Nanobody designs against a DUF5655 domain-containing protein

An arginine projects from a helix of the target, a DUF5655 domain-containing protein, and meets the starting nanobody's framework and all three of its CDR loops. Around it lie further arginines, nonpolar helical side chains and a short strand. All structures and outcomes here are computed predictions, and none has been measured.

Target sequence: MNLQASGAADCVEARWQRLPTTWRLMHERGGSPVLSRGVLALIEAASAEPSLRRLYPFTTRFTLWFSARTSHPFEVVAPAVEPLPGGRFQVLSPTRKRVIGEADTARAAVALVVAGLAQAPYSDPDSDPDADSDPDA

Starting nanobody: QVQLAETGGGLVQPGGARTLSCAASESISNLVIVGWYRQAPGKPRELVAEILDSGSIKYGDSLKGRFTISRDNAANTVNLQMNNLAPEDTALYYCNAVQLPDDDEYEYWGQGTQVTVSS

Backbone model:
Amino acid sequence: MNLQASGAADCVEARWQRLPTTWRLMHERGGSPVLSRGVLALIEAASAEPSLRRLYPFTTRFTLWFSARTSHPFEVVAPAVEPLPGGRFQVLSPTRKRVIGEADTARAAVALVVAGLAQAPYSDPDSDPDADSDPDA
Amino acid sequence: QVQLAETGGGLVQPGGARTLSCAASESISNLVIVGWYRQAPGKPRELVAEILDSGSIKYGDSLKGRFTISRDNAANTVNLQMNNLAPEDTALYYCNAVQLPDDDEYEYWGQGTQVTVSS
């Protein structure tokens, strides 16, 4: 029973609702409070961006990714973003082979992700063909 | 991969009660969060209730007092007891679970079970 969009779209909205709870637990239970708080900040900032809100967010370690698919294997279609130990943020190409930029705040980092999503197809000419865009898979 | 299966849906009269169960393909002790979401026609999917491996519980804002979530370790299920059901509770109810091995997170969804409250 899908009245608005495909089942994938419905699952995406629920994912955005659950992911902050997951990362609050990671922060409370984990040994990396700066990084986990950074991931939380990135999730909150990204959830406010309509172009990212339509994508399925997932994390590997402390990297936030955006997938066009809602189940494995994921299809990464936007730059990835992660906190750094010093409290800054790093933005990476969808293949992780290139640093696109750094930012002082989660909001600024997410703005770079959005800019990268609008720029070009997720394929990067410098991509390593053997690299896995979902390192957890 | 954890598979989740919901049971207990169906047609119920207003004011009635129903228990939904979520069975997991692995021990629920390995799932740090198990929760219930629902999606009514024309509305976004919303949290109904979640229970952590610690026993801590959170309910959705609009559902307090009528719904109770619990773990049943013997049956390996997480159950949602729904009381005093009303037409606005008509929805597809989904089980959701999270594993947190190391610094990774894995999330699983069931296919859902329909609850229909009609007069």

Numbering runs sequentially along each chain and follows no antibody scheme. The central arginine is target R18, contacted by binder I33, Y37, E50, N96 and V98. Each design is made from the parent, meaning the best design so far, and compared with it.

Design 1. The changes are I33Q in CDR1 and Y106H and E107W in CDR3. I33 rests against target R18 and L25, Y106 has no steady contact, and E107 forms a salt bridge with target R15. Given these changes, the model expects greatly diminished binding. It finds no reliable pose. Losing either the nonpolar packing or the charge pair could be responsible.

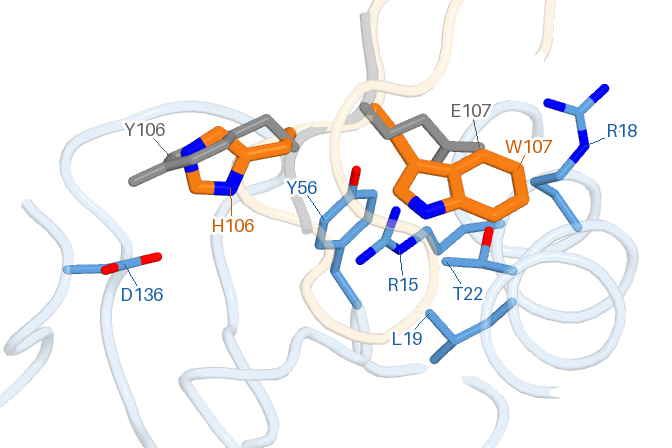
E107W and Y106H are overlaid on the parent's pose near target R15, R18 and Y56, with old side chains gray, new ones orange and target residues blue. Dashes in these pictures mark polar contacts in a single prediction; only those that persist from model to model count as bonds in the text.

Design 2. L100N replaces a CDR3 leucine that lies against target M26. In predicted binding, the advantage goes to the parent by a wide margin. The binder cannot be placed with confidence, probably because a small polar amide is a poor partner for methionine.

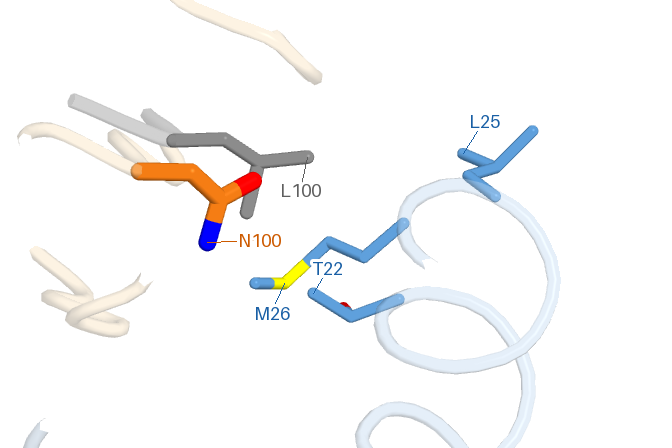
L100N is shown with target T22, L25 and M26.

Design 3. E105D shortens a CDR3 glutamate that pairs with target R15, touches T22 and hydrogen-bonds to the side chain and backbone of T59. Swapping it in is predicted to leave a weaker binder. D105 holds no steady contact. Binder D103 loses target F62 and binder W109 loses target C11, although binder V32 gains target L25. The charge is unchanged, so reach seems to be the problem.

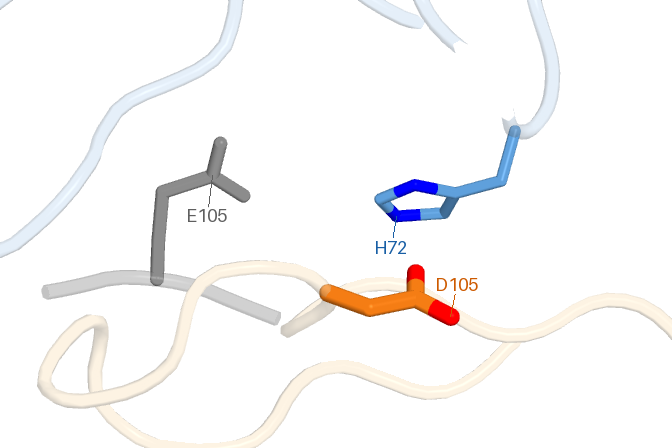
E105D is shown near target H72, with the parent overlaid on the new pose.

Design 4. I33V trims the CDR1 side chain that sits against target R18 and L25. The binder bearing it falls far short of the parent in the prediction. No dependable pose emerges. Valine is still nonpolar and branched, which suggests that isoleucine's extra carbon fills useful space against the helix.

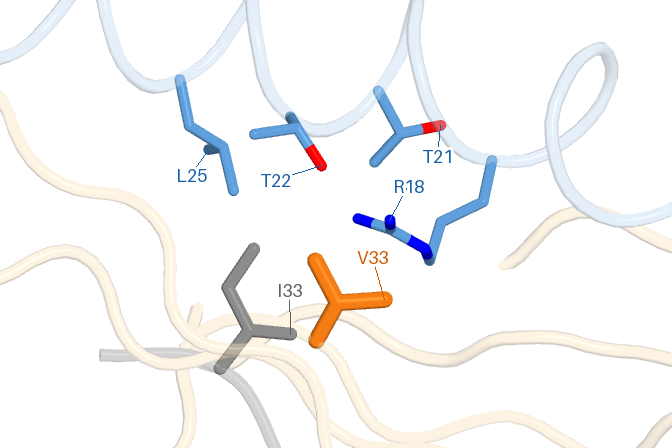
I33V is shown with target R18, T21, T22 and L25.

Design 5. E105Q puts an amide in place of the carboxylate that engages target R15 and T59. Applied to this binder, it is predicted to be very detrimental to binding. The model settles on no clear complex. Glutamine has about the same reach, so this parent probably relies on negative charge near target R15.

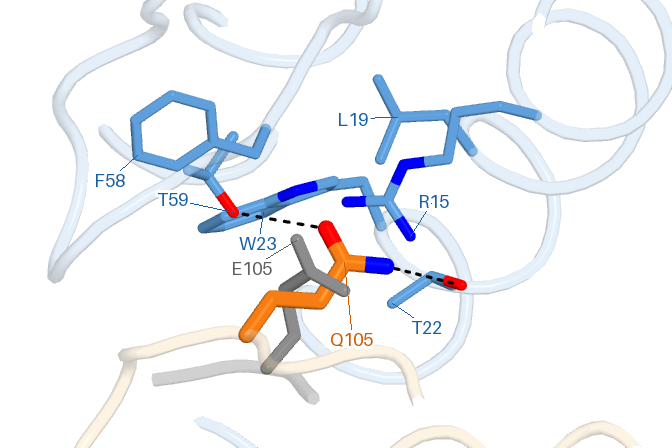
E105Q is shown with target R15, T22 and T59.

Design 6. G35P in CDR1 accompanies D104Y and E105A in CDR3. G35 only grazes target R18, D104 hydrogen-bonds to the backbone of target R61, and E105 links target R15 and T59. With these changes, the model expects much poorer binding. The pose is uncertain. Lost polar contacts and backbone strain from proline are both plausible causes.

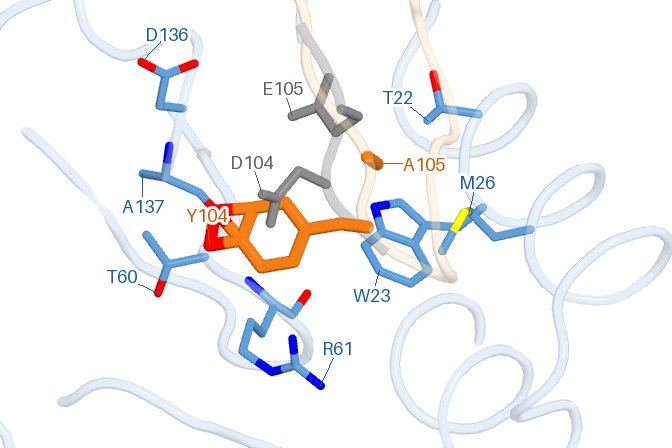
E105A and D104Y are shown with target T22, W23, M26, T60 and R61.

Design 7. L52R in CDR2 joins E105Q and Y106G. L52 touches target L25, E105 pairs with target R15, and Y106 has no regular partner. The predicted comparison strongly favors the parent. No trustworthy pose results. E105Q alone does similar damage, so little can be learned about the other changes.

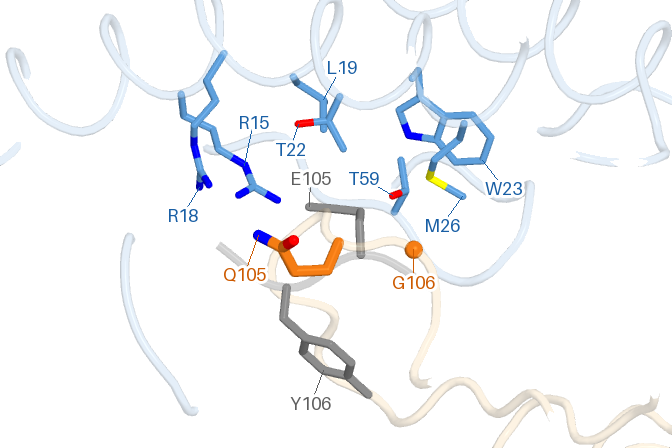
E105Q and Y106G are shown with target R15, R18, T22 and T59.

Design 8. D53G removes a CDR2 side chain that forms a salt bridge with target R29. The swap is expected to make a stronger binder, and this design becomes the parent. G53 has no steady contact, but binder L100 now lies against target R29. An exposed salt bridge often yields little after the cost of shedding water, and removing it may free the arginine to meet the leucine. Glycine may also relax the loop.

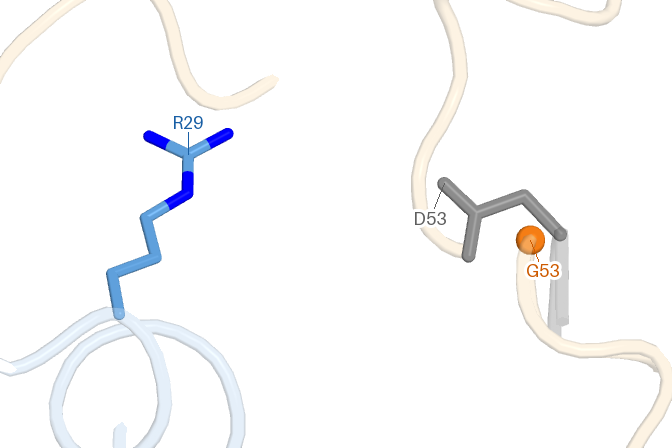
D53G is shown with target R29.

Design 9. E105F puts an aromatic ring where glutamate contacts target R15, T22 and T59. In the model, this binder greatly underperforms the parent. Its placement is unresolved, probably because the ring supplies neither charge nor side-chain hydrogen bonds.

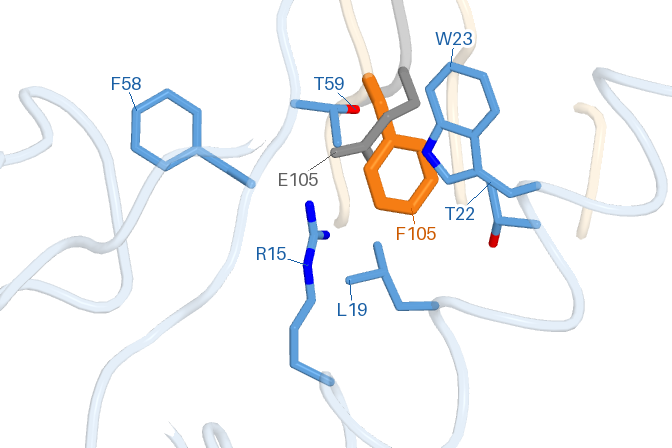
E105F is shown with target R15, T22, W23 and T59.

Design 10. E107S shrinks a CDR3 glutamate that pairs with target R15 and, in this parent, hydrogen-bonds to target Y56. The change is predicted to harm binding. S107 hydrogen-bonds to target R18 instead, and the pose shifts. Framework R45 and L47 gain hydrogen bonds to target A9 and Q17, while binder I33 leaves target R18 and binder Q39 loses its hydrogen bond to target D10. The long acid seems to help fix the binder's orientation.

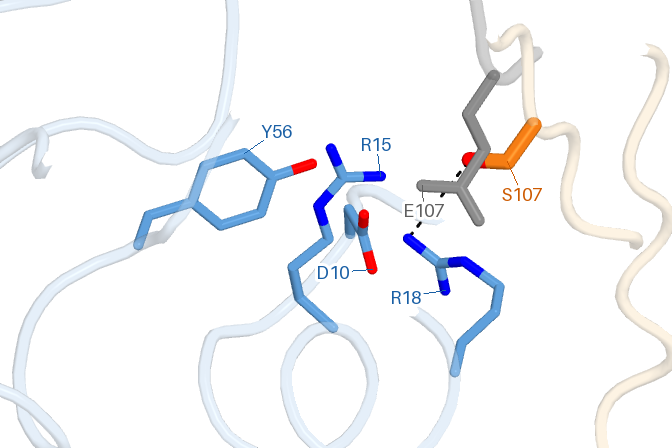
E107S is shown with target D10, R15, R18 and Y56.

Design 11. G53D restores the CDR2 aspartate, alongside E105T and E107S. G53 has no stable partner, while both glutamates form salt bridges with target R15. Given this combination, expected binding is sharply diminished. No convincing pose appears. Stripping both acids from around R15 is a likely cause, though the changes are not separated here.

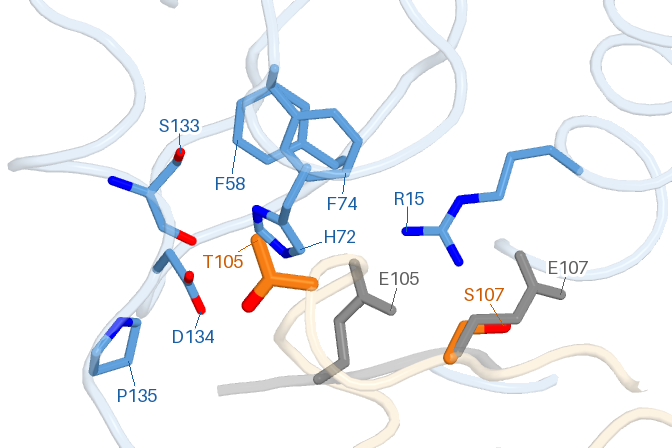
E105T and E107S are overlaid on the parent's pose, with target R15, F58, H72 and F74.

Design 12. L52I moves the branch point of a CDR2 side chain that touches target L25. In predicted binding, the advantage goes to the variant, which becomes the parent and retains G53. I52 reaches both target T21 and L25, although framework Y37 and R45 lose packing against target R18 and D10, respectively. Isoleucine's shape may fit these neighboring helical turns better.

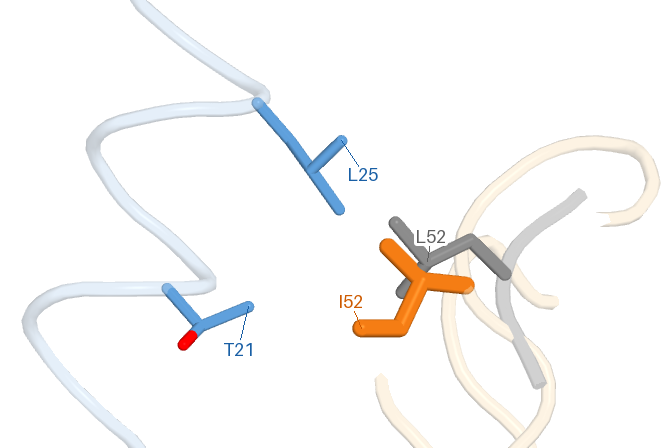
L52I is shown with target T21 and L25.

Design 13. E107S is made in a parent whose E107 forms salt bridges with target R15 and R18 and a hydrogen bond with Y56. Swapping in serine is predicted to leave a far weaker binder. The model offers no reliable arrangement. The penalty may exceed that in design 10 because the glutamate now serves both arginines.

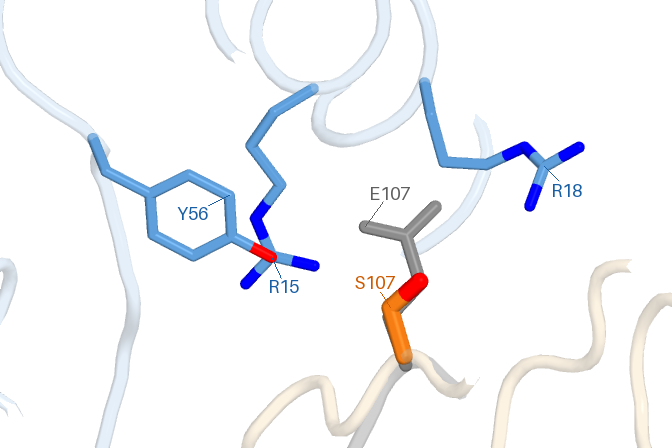
E107S is overlaid on the parent's pose beside target R15, R18 and Y56.

Design 14. V98E introduces an acid where a CDR3 valine leans on target R18. The binder bearing it does much worse than the parent in the computation. There is no secure pose to inspect. One possibility is that E98 crowds and repels binder E105 and E107, which already occupy the nearby arginines.

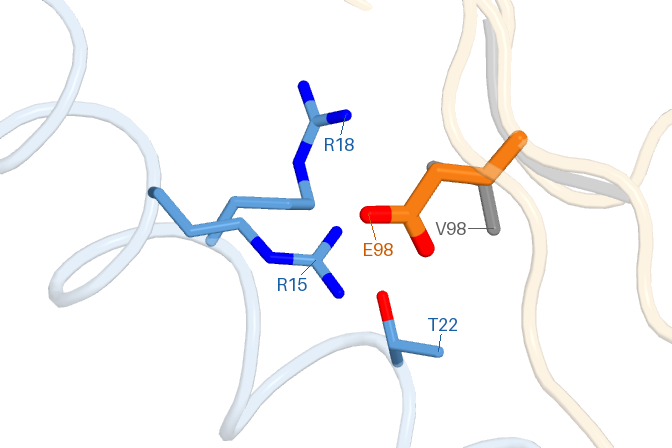
V98E is overlaid on the parent's pose beside target R15, R18 and T22.

Design 15. V98E, P101V and E105T all fall in CDR3. V98 touches target R18, P101 has no steady contact, and E105 engages target R15, T22 and T59. Together they are predicted to benefit binding, and all three pass into the new parent. E98 forms salt bridges with target R15 and R18 and touches T22. T105 hydrogen-bonds to target R15 and T59, including a backbone-to-backbone bond with T59, while V101 finds no lasting partner. Binder D103, D104 and W109 gain packing against target M26, T60 and C11, respectively. Binder I33 and I52 lose target L25, and binder Y37 loses its hydrogen bond to target R18. Since V98E alone is harmful, its value depends on its companions. Plausibly E98 takes over the charge pairing while threonine relieves repulsion and fits against the strand, but P101V may contribute too.

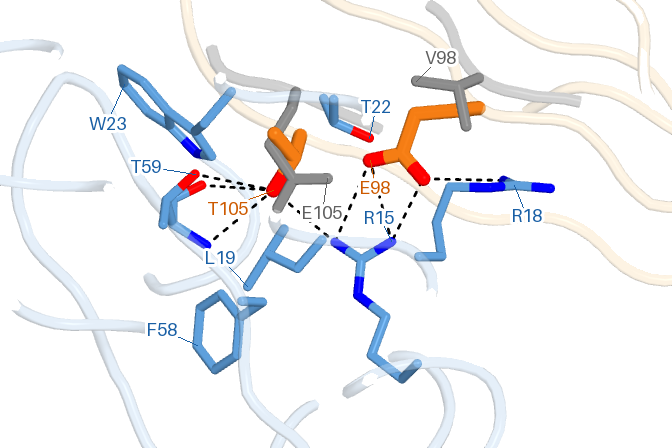
E105T and V98E are shown with target R15, R18, T22 and T59.

Design 16. E107Q neutralizes a glutamate that now lies along target R15 and hydrogen-bonds to Y56, without a salt bridge. The parent has a large advantage in predicted binding. The variant has no well-defined pose. Glutamine can still pack and hydrogen-bond, so longer-range attraction to the arginines, or a stronger bond from carboxylate to tyrosine, may matter.

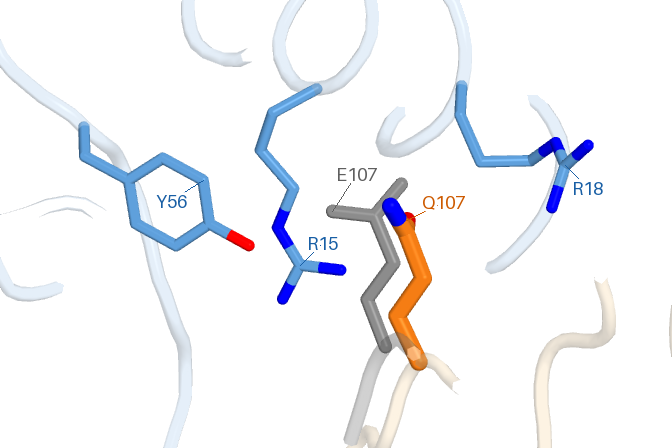
E107Q is shown with target R15, R18 and Y56.

Design 17. E107S shortens and neutralizes the same side chain beside target R15 and Y56. The swap is expected to weaken binding greatly. The complex is again uncertain, consistent with a need for glutamate's charge and perhaps its length.

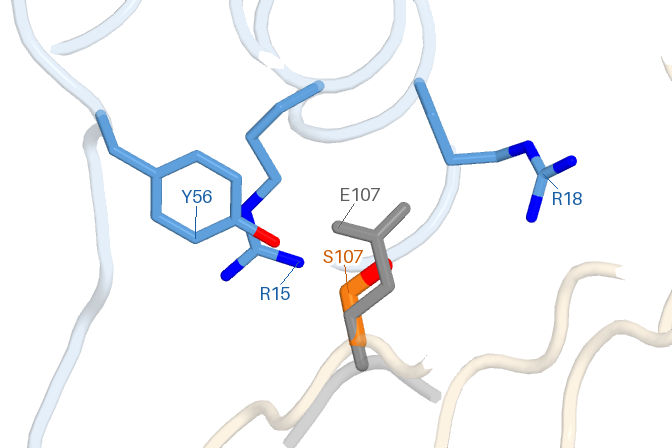
E107S is shown with target R15, R18 and Y56.

Design 18. I57T alters a CDR2 residue with no steady target contact. The binder bearing it underperforms the parent in the model. T57 also lacks a partner. Binder I33 and I52 regain target L25, while binder V32 loses it and I52 leaves target T21. These small rearrangements do not clearly explain the result.

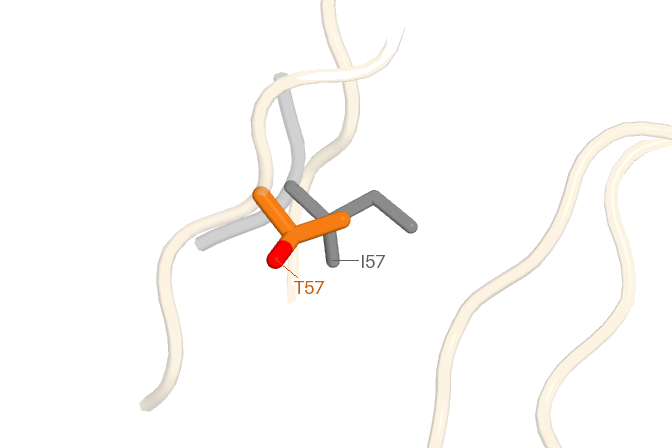
I57T is shown, with no target residue near enough to draw.

The best design overall is design 15, carrying L52I, D53G, V98E, P101V and E105T. It is predicted to bind far better than the starting nanobody, with a confidently modelled interface.

Final nanobody: QVQLAETGGGLVQPGGARTLSCAASESISNLVIVGWYRQAPGKPRELVAEIIGSGSIKYGDSLKGRFTISRDNAANTVNLQMNNLAPEDTALYYCNAEQLVDDDTYEYWGQGTQVTVSS

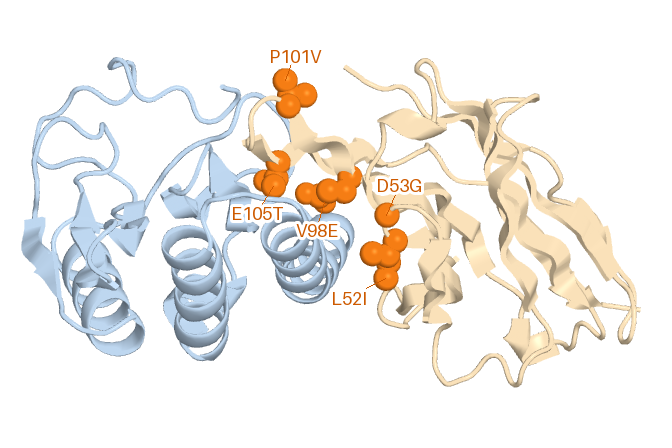
The final complex shows the target in pale blue, the binder in pale orange and the changed side chains as orange spheres.

The predictions favor carefully placed acids around target R15 and R18. Binder E98 pairs with both, E50 and N96 add polar contacts to R18, and E107 lies along R15 while bonding to target Y56. Along the target strand and the following loop, binder T105, D104 and D103 hydrogen-bond to the backbone of T59 or R61. Threonine at 105 is favored only in the combination with E98 and V101. Without those, glutamate is the best residue tried there.

On the helical surface, the predictions favor well-fitted nonpolar side chains: binder I33 against target R18, T21 and T22, I52 against T21, and L100 against M26. Framework W109 covers target C11 and A14, and framework Q39 bonds to target D10, though neither is varied here. The salt bridge from binder position 53 to target R29 appears dispensable. The changes to avoid are shrinking I33, making L100 polar, neutralizing E107, replacing I57 with threonine, and adding E98 alone while E105 remains.